# Fitting a minibinder to a PepSY domain

A surface that mixes hydrophobic side chains with charged groups poses an awkward chemical problem. Covering the hydrophobic parts is favorable, but it can strip water from their polar neighbors, which then need new partners. Here a 93-residue helical minibinder faces that problem on a PepSY domain-containing protein from Alphaproteobacteria. Every structure and binding outcome below is computed, not measured.

Target sequence: MKVFATALLLFFAATGLASANCLSQAEARAVVASGQAQPLGAVAGQAGGEIIKAQLCRQGGGYVYVLSVLKNGQVTNVTVNANR

Starting binder: SEAEGLVDYLEFLMDEFAEGFMSVDEFLRRFGRALRRLRRRGEVSEEEARAIIARVRAEARGGRMPGPRIYRRIAILRQRARKFRPSNAMLAQ

Here is the predicted structure of the unmutated complex.
């Protein structure tokens, strides 16, 4: 029973915001410029390697960066908090 | 794709720099590395990469934000990176 409220409501809306849980370039720019999320430079040190892709994404009621990071010859994804 | 991610990252760096969140030296370092990787993957020619970095460097060292022409070049690279690679199903089948 609990399951179907979750399945019906979250569902499709989350996917529908899919600039895929992640903001478009223009949206991300506006969010950071308005101070709603930290700029990448403020959190980039948490990457642990060379960033080769960054996307600002909504998560919960806030924001995260999903970073693709080159480290030791491997590319991995690192999620860092972008909330103020 | 990695190419699309690199192009998006180049623009993100331009935006960060334009908003004052990144020093000139940090911006040029990160932008140059990402652009060089895009070139090494064959997504931009050596000549084109040199032209882009030369203009970006000149604008940044001149105290200017990245201008519309650089954003247009990034948009062209994005279109190129979005191009569907022919893994033509008919060819593969």
């Amino acid at each position: 029973m609990k399951v179907f409220a979750t399945a019906l409501l979250l569902f499709f809306a989350a996917t529908g915001l899919a600039s895929a849980n992640c903001l478009s370039q223009a949206e991300a720019r506006a969010v950071v410029a308005s101070g709603q999320a930290q700029p990448l430079g403020a959190v980039a040190g948490q990457a642990g390697g060379e960033i080769i892709k960054a996307q600002l994404c909504r998560q919960g009621g806030g924001y995260v960066y999903v970073l693709s990071v080159l480290k030791n010859g491997q590319v991995t994804n690192v999620t860092v908090n972008a909330n103020r | 794709s990695e190419a699309e991610g690199l192009v998006d990252y180049l623009e993100f760096l331009m935006d960060e720099f334009a908003e004052g969140f990144m020093s000139v030296d940090e911006f040029l370092r990160r932008f140059g590395r990402a652009l060089r990787r895009l070139r090494r993957r064959g997504e931009v020619s050596e000549e084109e990469a040199r032209a882009i970095i030369a203009r970006v460097r000149a604008e940044a060292r001149g105290g200017r934000m990245p201008g519309p022409r650089i954003y247009r070049r990034i948009a062209i690279l994005r279109q190129r990176a979005r191009k569907f690679r022919p893994s033509n199903a008919m060819l593969a089948q």

Replacements are always in the binder. Each mutant is built from and compared with the current lead, the best design so far, which is initially the starting binder.

## The middle of helix 1

Problem. What do D8H, E16M and E19Q do together?

Solution. Predicted affinity decreases. Three acidic side chains disappear from helix 1, but neither the starting binder nor the mutant has a reliable position on the target, so no particular contact can be blamed.

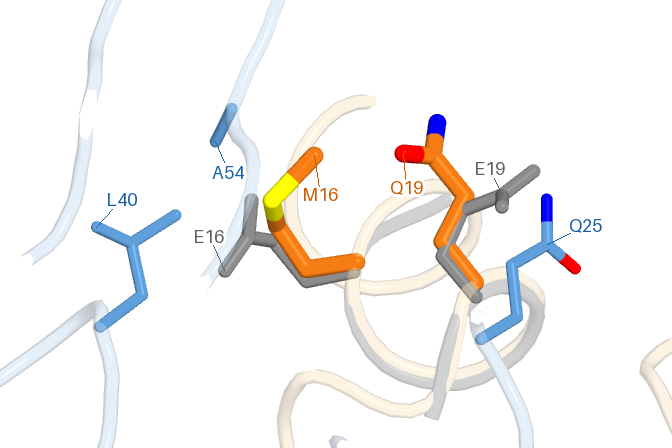
E16M and E19Q are shown with old side chains in gray, new ones in orange, and target Gln25, Leu40 and Ala54 in blue. These views use one predicted model apiece and draw its polar contacts as dashes; a bond that most other predictions lack is treated as absent in the text.

Problem. How does D8Y fare alone?

Solution. The mutant is predicted to bind more weakly. A small acid gives way to a bulky aromatic ring, but with both complexes uncertain, the cause stays open.

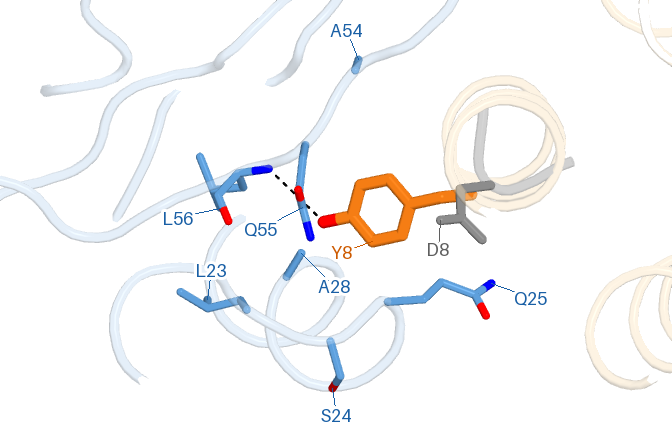
D8Y appears with target residues including Gln25, Ala28 and Ala54.

Problem. What follows from combining F12G, E16Q and F21L?

Solution. The modelled interface deteriorates. The binder loses two aromatic rings and a charge, and glycine tends to loosen helices. Any of these could matter, and there is no dependable binding geometry to consult.

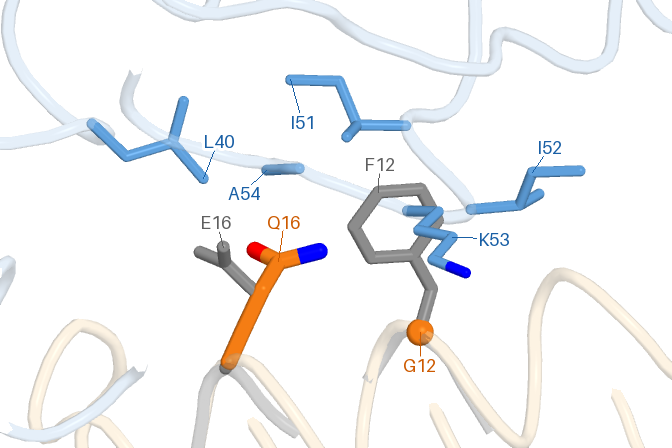
E16Q and F12G are drawn with target Leu40 and Ile51 through Ala54.

Problem. What is the effect of F12E?

Solution. This replacement is predicted to destabilize the complex. It trades a hydrophobic ring for a carboxylate, which is costly to bury, although the placement is too uncertain to show whether burial occurs.

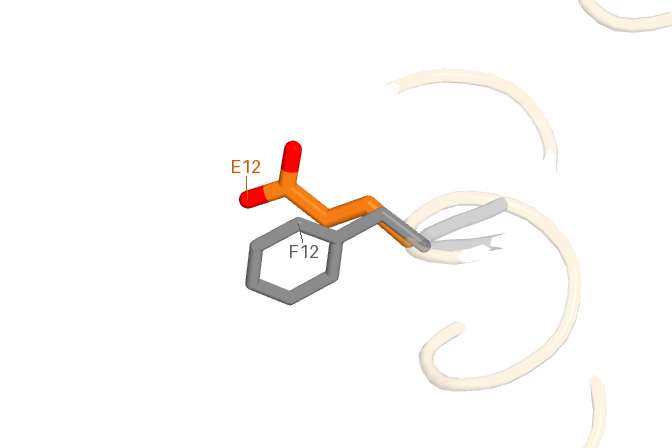
F12E is shown with no target residue near enough to draw.

Problem. How do D15E and E16V behave alongside R78V in helix 4?

Solution. Weaker binding is predicted. Valine branches close to the backbone and suits helices less well than the residues it replaces, but no trustworthy contacts are available to explain the result.

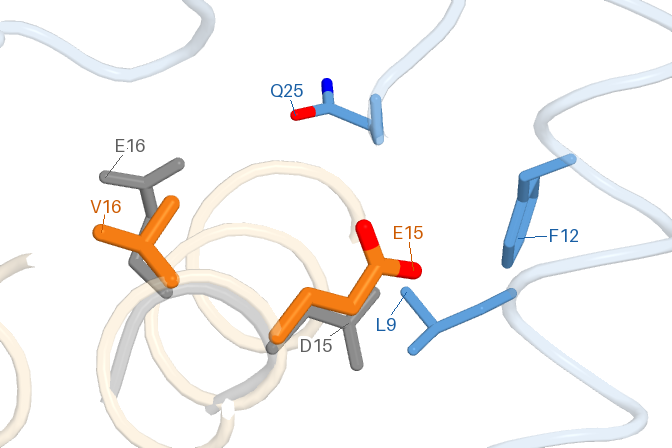
E16V and D15E appear with target Leu9, Phe12 and Gln25.

## The opening turns of helix 1

Problem. What happens when Y9W enlarges an aromatic side chain?

Solution. Predicted affinity falls, and the starting binder remains the current lead. Tryptophan adds bulk and lacks tyrosine's hydroxyl, but neither version docks convincingly enough to say which difference matters.

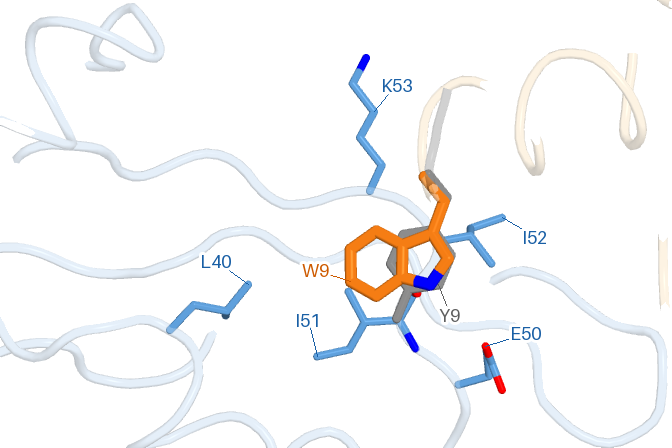
Y9W is drawn with target Leu40 and Glu50 through Lys53.

Problem. What happens when G5D adds an acidic side chain?

Solution. Predicted affinity increases greatly, and this mutant becomes the current lead. The binder, previously without a reliable placement, now has one in which its Asp5 rests against target Lys53 and forms a salt bridge with it. Glycine has no side chain to offer that lysine. The charge pair plausibly helps position helix 1, and removing glycine may also steady the helix.

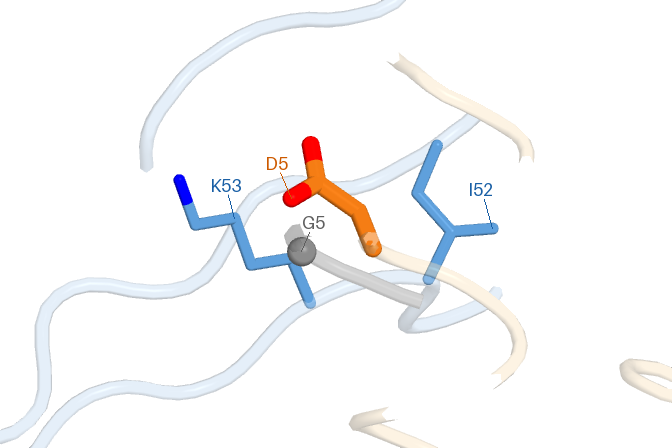
G5D is shown with target Ile52 and Lys53.

Problem. What does removing a hydroxyl through Y9F do?

Solution. The modelled interface deteriorates sharply. Binder Tyr9 lies against Ile51, Ile52, Lys53 and Ala54 on a target strand, whereas phenylalanine misses Ala54. Binder Phe12 picks up that contact, and binder Glu16 loses its hydrogen bond to the backbone of target Gly41. The hydroxyl may therefore influence how the whole helix sits, though no hydrogen bond of its own is evident.

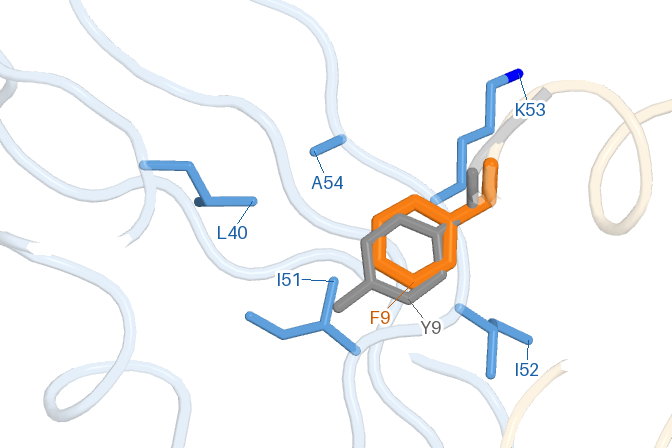
Y9F appears with target Leu40 and Ile51 through Ala54.

Problem. How does the combination of L6I, Y9E and E16Y fare?

Solution. It is predicted to bind far more weakly, with no clear docking position. In the current lead, binder Leu6 touches target Ile52, binder Tyr9 covers the strand, and binder Glu16 hydrogen-bonds to the backbone of target Leu40 and Gly41. Packing and polar anchoring are altered at once, so their shares cannot be separated.

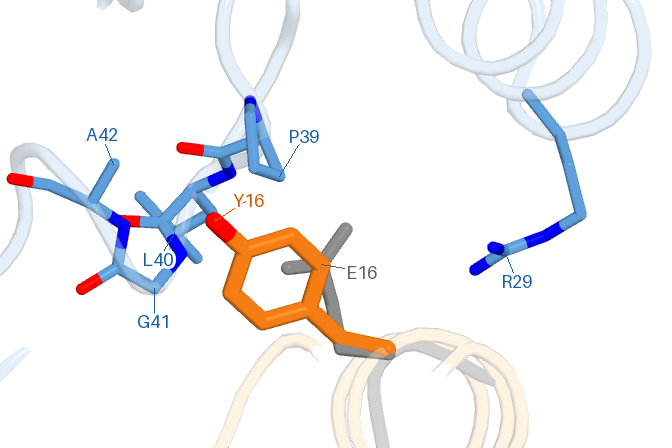
E16Y is drawn with target Arg29 and Pro39 through Ala42.

## Helix 1 and the loops

Problem. What comes of D15A together with the loop replacements E43L and M65P?

Solution. The modelled interface improves, and all three join G5D in the current lead. Binder Asp15 forms a salt bridge with target Arg29; alanine still touches that arginine but gives up the charge pair. Neither loop position makes a lasting target contact before or after. Binder Tyr9 also loses its packing against target Lys53, as does binder Arg37 against target Leu70. These contacts do not explain the gain, and no single replacement can take the credit.

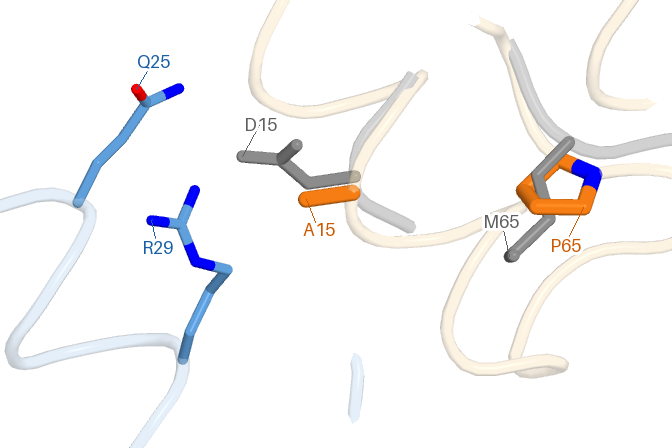
D15A and M65P are shown with target Gln25 and Arg29.

Problem. How does E16I affect the complex?

Solution. It is predicted to destabilize the complex severely, leaving the binder's placement uncertain. Binder Glu16 nestles against target Pro39 and Leu40 while hydrogen-bonding to the backbone of Leu40 and Gly41. These residues begin a target helix, where exposed backbone NH groups typically welcome a carboxylate. Isoleucine's side chain cannot accept hydrogen bonds, which probably accounts for the loss.

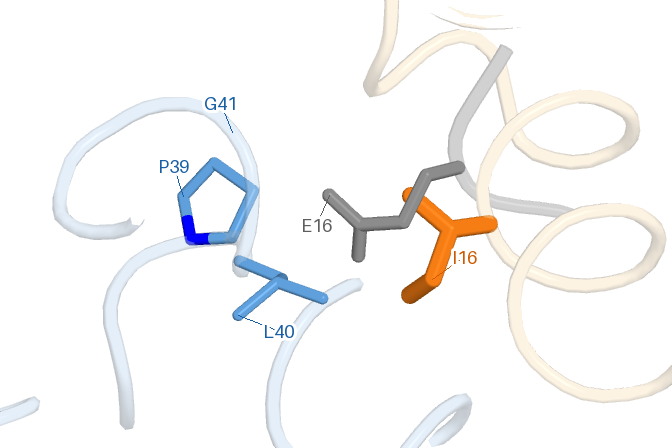
E16I appears with target Pro39, Leu40 and Gly41.

Problem. What do S1D, Y9L and F12E produce?

Solution. Predicted affinity drops steeply, and no dependable arrangement remains. Binder Ser1 has no persistent target contact, but binder Tyr9 meets target Ile51, Ile52 and Ala54, and binder Phe12 meets target Gln25 and Leu40. Losing the rings is a likely cause, though this mutant isolates neither.

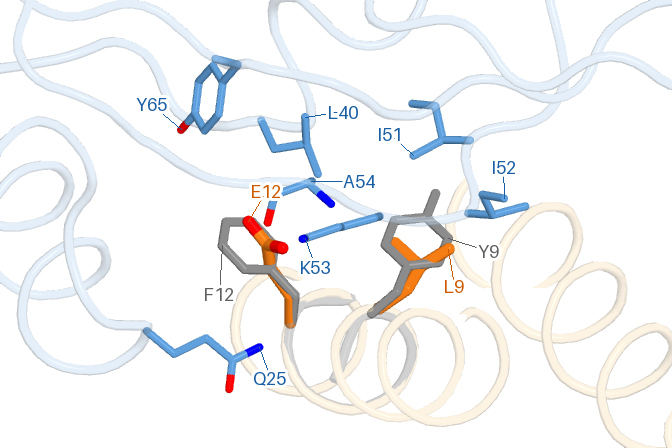
Y9L and F12E are drawn with target residues including Gln25, Leu40, Ile52 and Tyr65.

Problem. What is the result of L6P, D8E and E16D?

Solution. Much weaker binding is predicted, without a well-defined complex. In the current lead, binder Leu6 contacts target Ile52, and binder Asp8 makes a backbone hydrogen bond with target Gln25. Proline may distort helix 1, while aspartate at binder position 16 may be too short to reach the target backbone. Preserving charge need not preserve geometry, but the individual effects are unresolved.

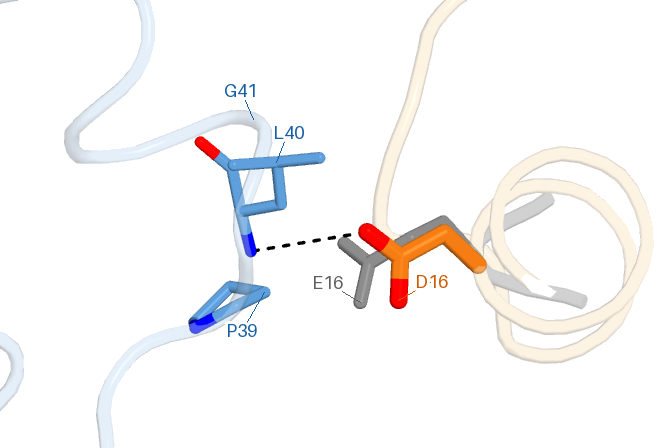
E16D is shown with target Pro39, Leu40 and Gly41.

Problem. Where do Y9H, F21L and E26R leave the design?

Solution. The modelled interface deteriorates greatly and loses its reliable geometry. Binder Phe21, in a loop, ordinarily leans on target Val32 and Pro39, while binder Glu26 only grazes target Gly41 and Ala44. Smaller side chains at binder positions 9 and 21 may cover their hydrophobic patches less well, although the charge reversal could also contribute.

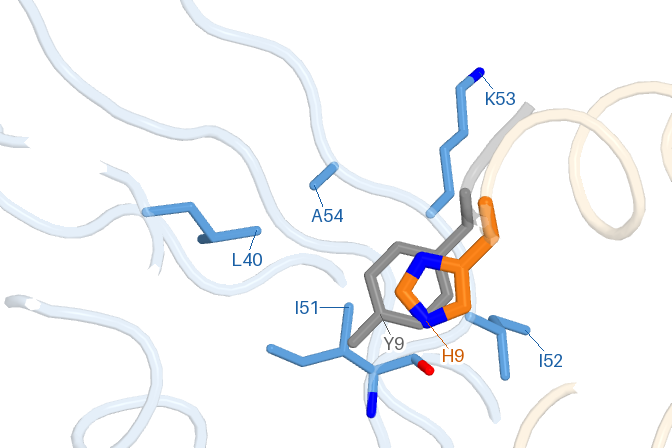
Y9H appears with target Leu40 and Ile51 through Ala54.

## The faces of helices 1 and 2

Problem. What does R37W do in helix 2?

Solution. Predicted affinity decreases sharply. Binder Arg37 only brushes target Glu50, Ile52 and Leu70. Tryptophan settles against that isoleucine and leucine, and binder Phe12 gains contact with target Arg29, so added packing is no guarantee of improvement. Removing a positive charge near target Glu50 may be costly, but the contacts alone do not explain the decline.

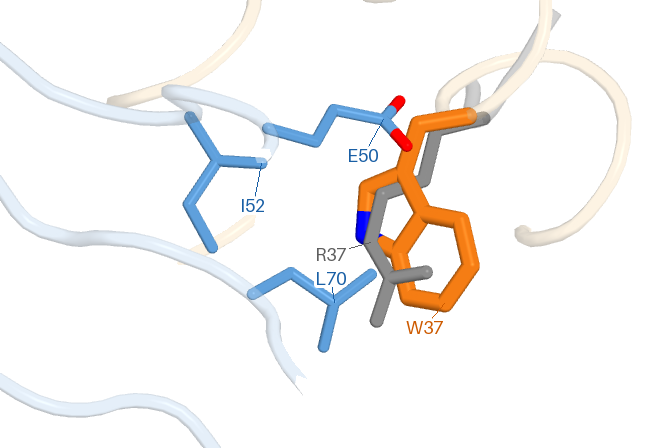
R37W is drawn with target Glu50, Ile52 and Leu70.

Problem. How do Y9L, E11L and L77A fare together?

Solution. The mutant is predicted to bind far more weakly and cannot be placed with confidence. Binder Glu11 scarcely meets target Gln25, and binder Leu77 in helix 4 has no consistent target partner. Suspicion thus falls on the loss of binder Tyr9 from the target strand, although effects on the binder's fold remain possible.

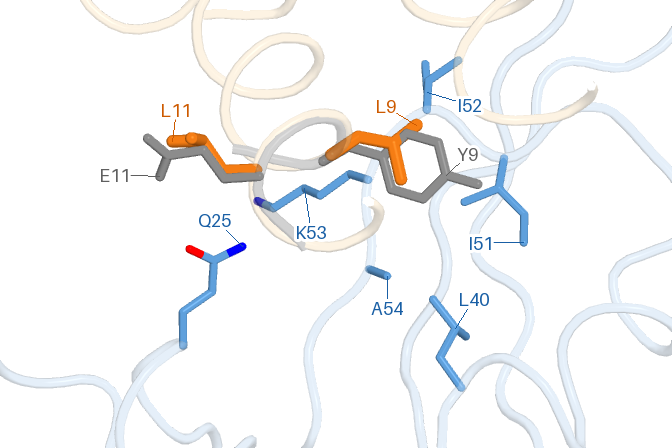
Y9L and E11L are shown with target Gln25, Leu40 and Ile51 through Ala54.

Problem. What does F12E do by itself in the current lead?

Solution. It is predicted to destabilize the complex strongly, and the docking becomes uncertain. The ring of binder Phe12 sits against target Gln25 and Leu40. A carboxylate is probably a poor cover for that leucine, since it prefers to remain in water.

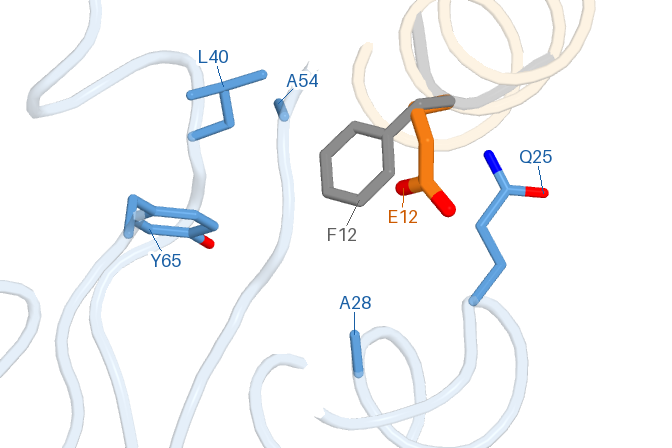
F12E appears with target Gln25, Ala28, Leu40, Ala54 and Tyr65.

Problem. What is the effect of R33H in helix 2?

Solution. The mutant is predicted to bind more tightly and becomes the current lead. Histidine, like the arginine before it, lies against target Glu50. Elsewhere, the binder's Arg29 gains a salt bridge to that glutamate, and binder Phe12 gains contacts with the target's Arg29 and Tyr65. The shorter histidine may leave room for the new charge pair, so the benefit could be indirect.

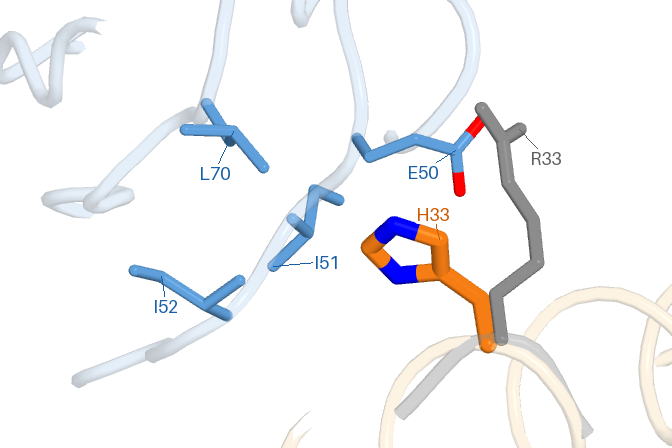
R33H is drawn with target Glu50, Ile51, Ile52 and Leu70.

## The whole interface

The best design overall carries G5D, D15A, R33H, E43L and M65P. Its interface is confidently modelled, and it is predicted to bind far more tightly than the starting binder.

Final binder: SEAEDLVDYLEFLMAEFAEGFMSVDEFLRRFGHALRRLRRRGLVSEEEARAIIARVRAEARGGRPPGPRIYRRIAILRQRARKFRPSNAMLAQ

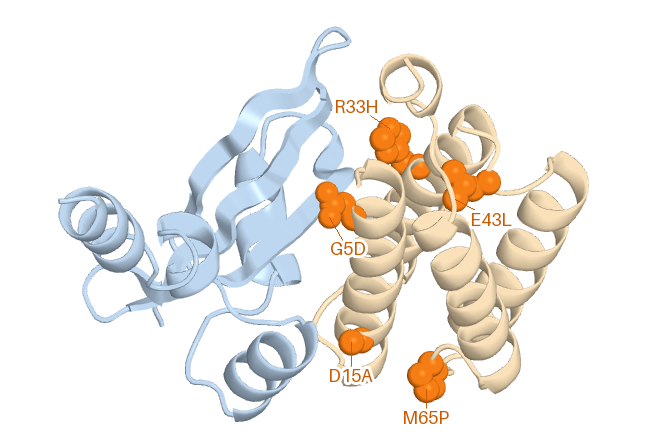
The whole final complex shows the target in pale blue, the binder in pale orange, and side chains that differ from the start as orange spheres.

The predictions favor a helix 1 that places aromatic rings between acidic anchors. Binder Asp5 pairs with target Lys53, and binder Glu16 reaches the backbone of target Leu40 and Gly41. Between them, binder Tyr9 covers target Ile51, Ile52 and Ala54, while binder Phe12 meets target Arg29, Leu40 and Tyr65. Single replacements support each of these choices.

Around this core, the final model has hydrophobic binder Leu6 on target Ile52 and binder Phe21 on target Val32 and Pro39. Binder Glu16 and Glu19 form salt bridges with target Arg29. The separate worth of these contacts is untested. In helix 2, the predictions prefer histidine to arginine at position 33, with binder Arg29 pairing with target Glu50.

The predictions argue against glycine at binder position 5, an acid at 12, a hydrophobic side chain at 16 and tryptophan at 37. At position 9 they favor keeping tyrosine, for which even phenylalanine is a poor substitute.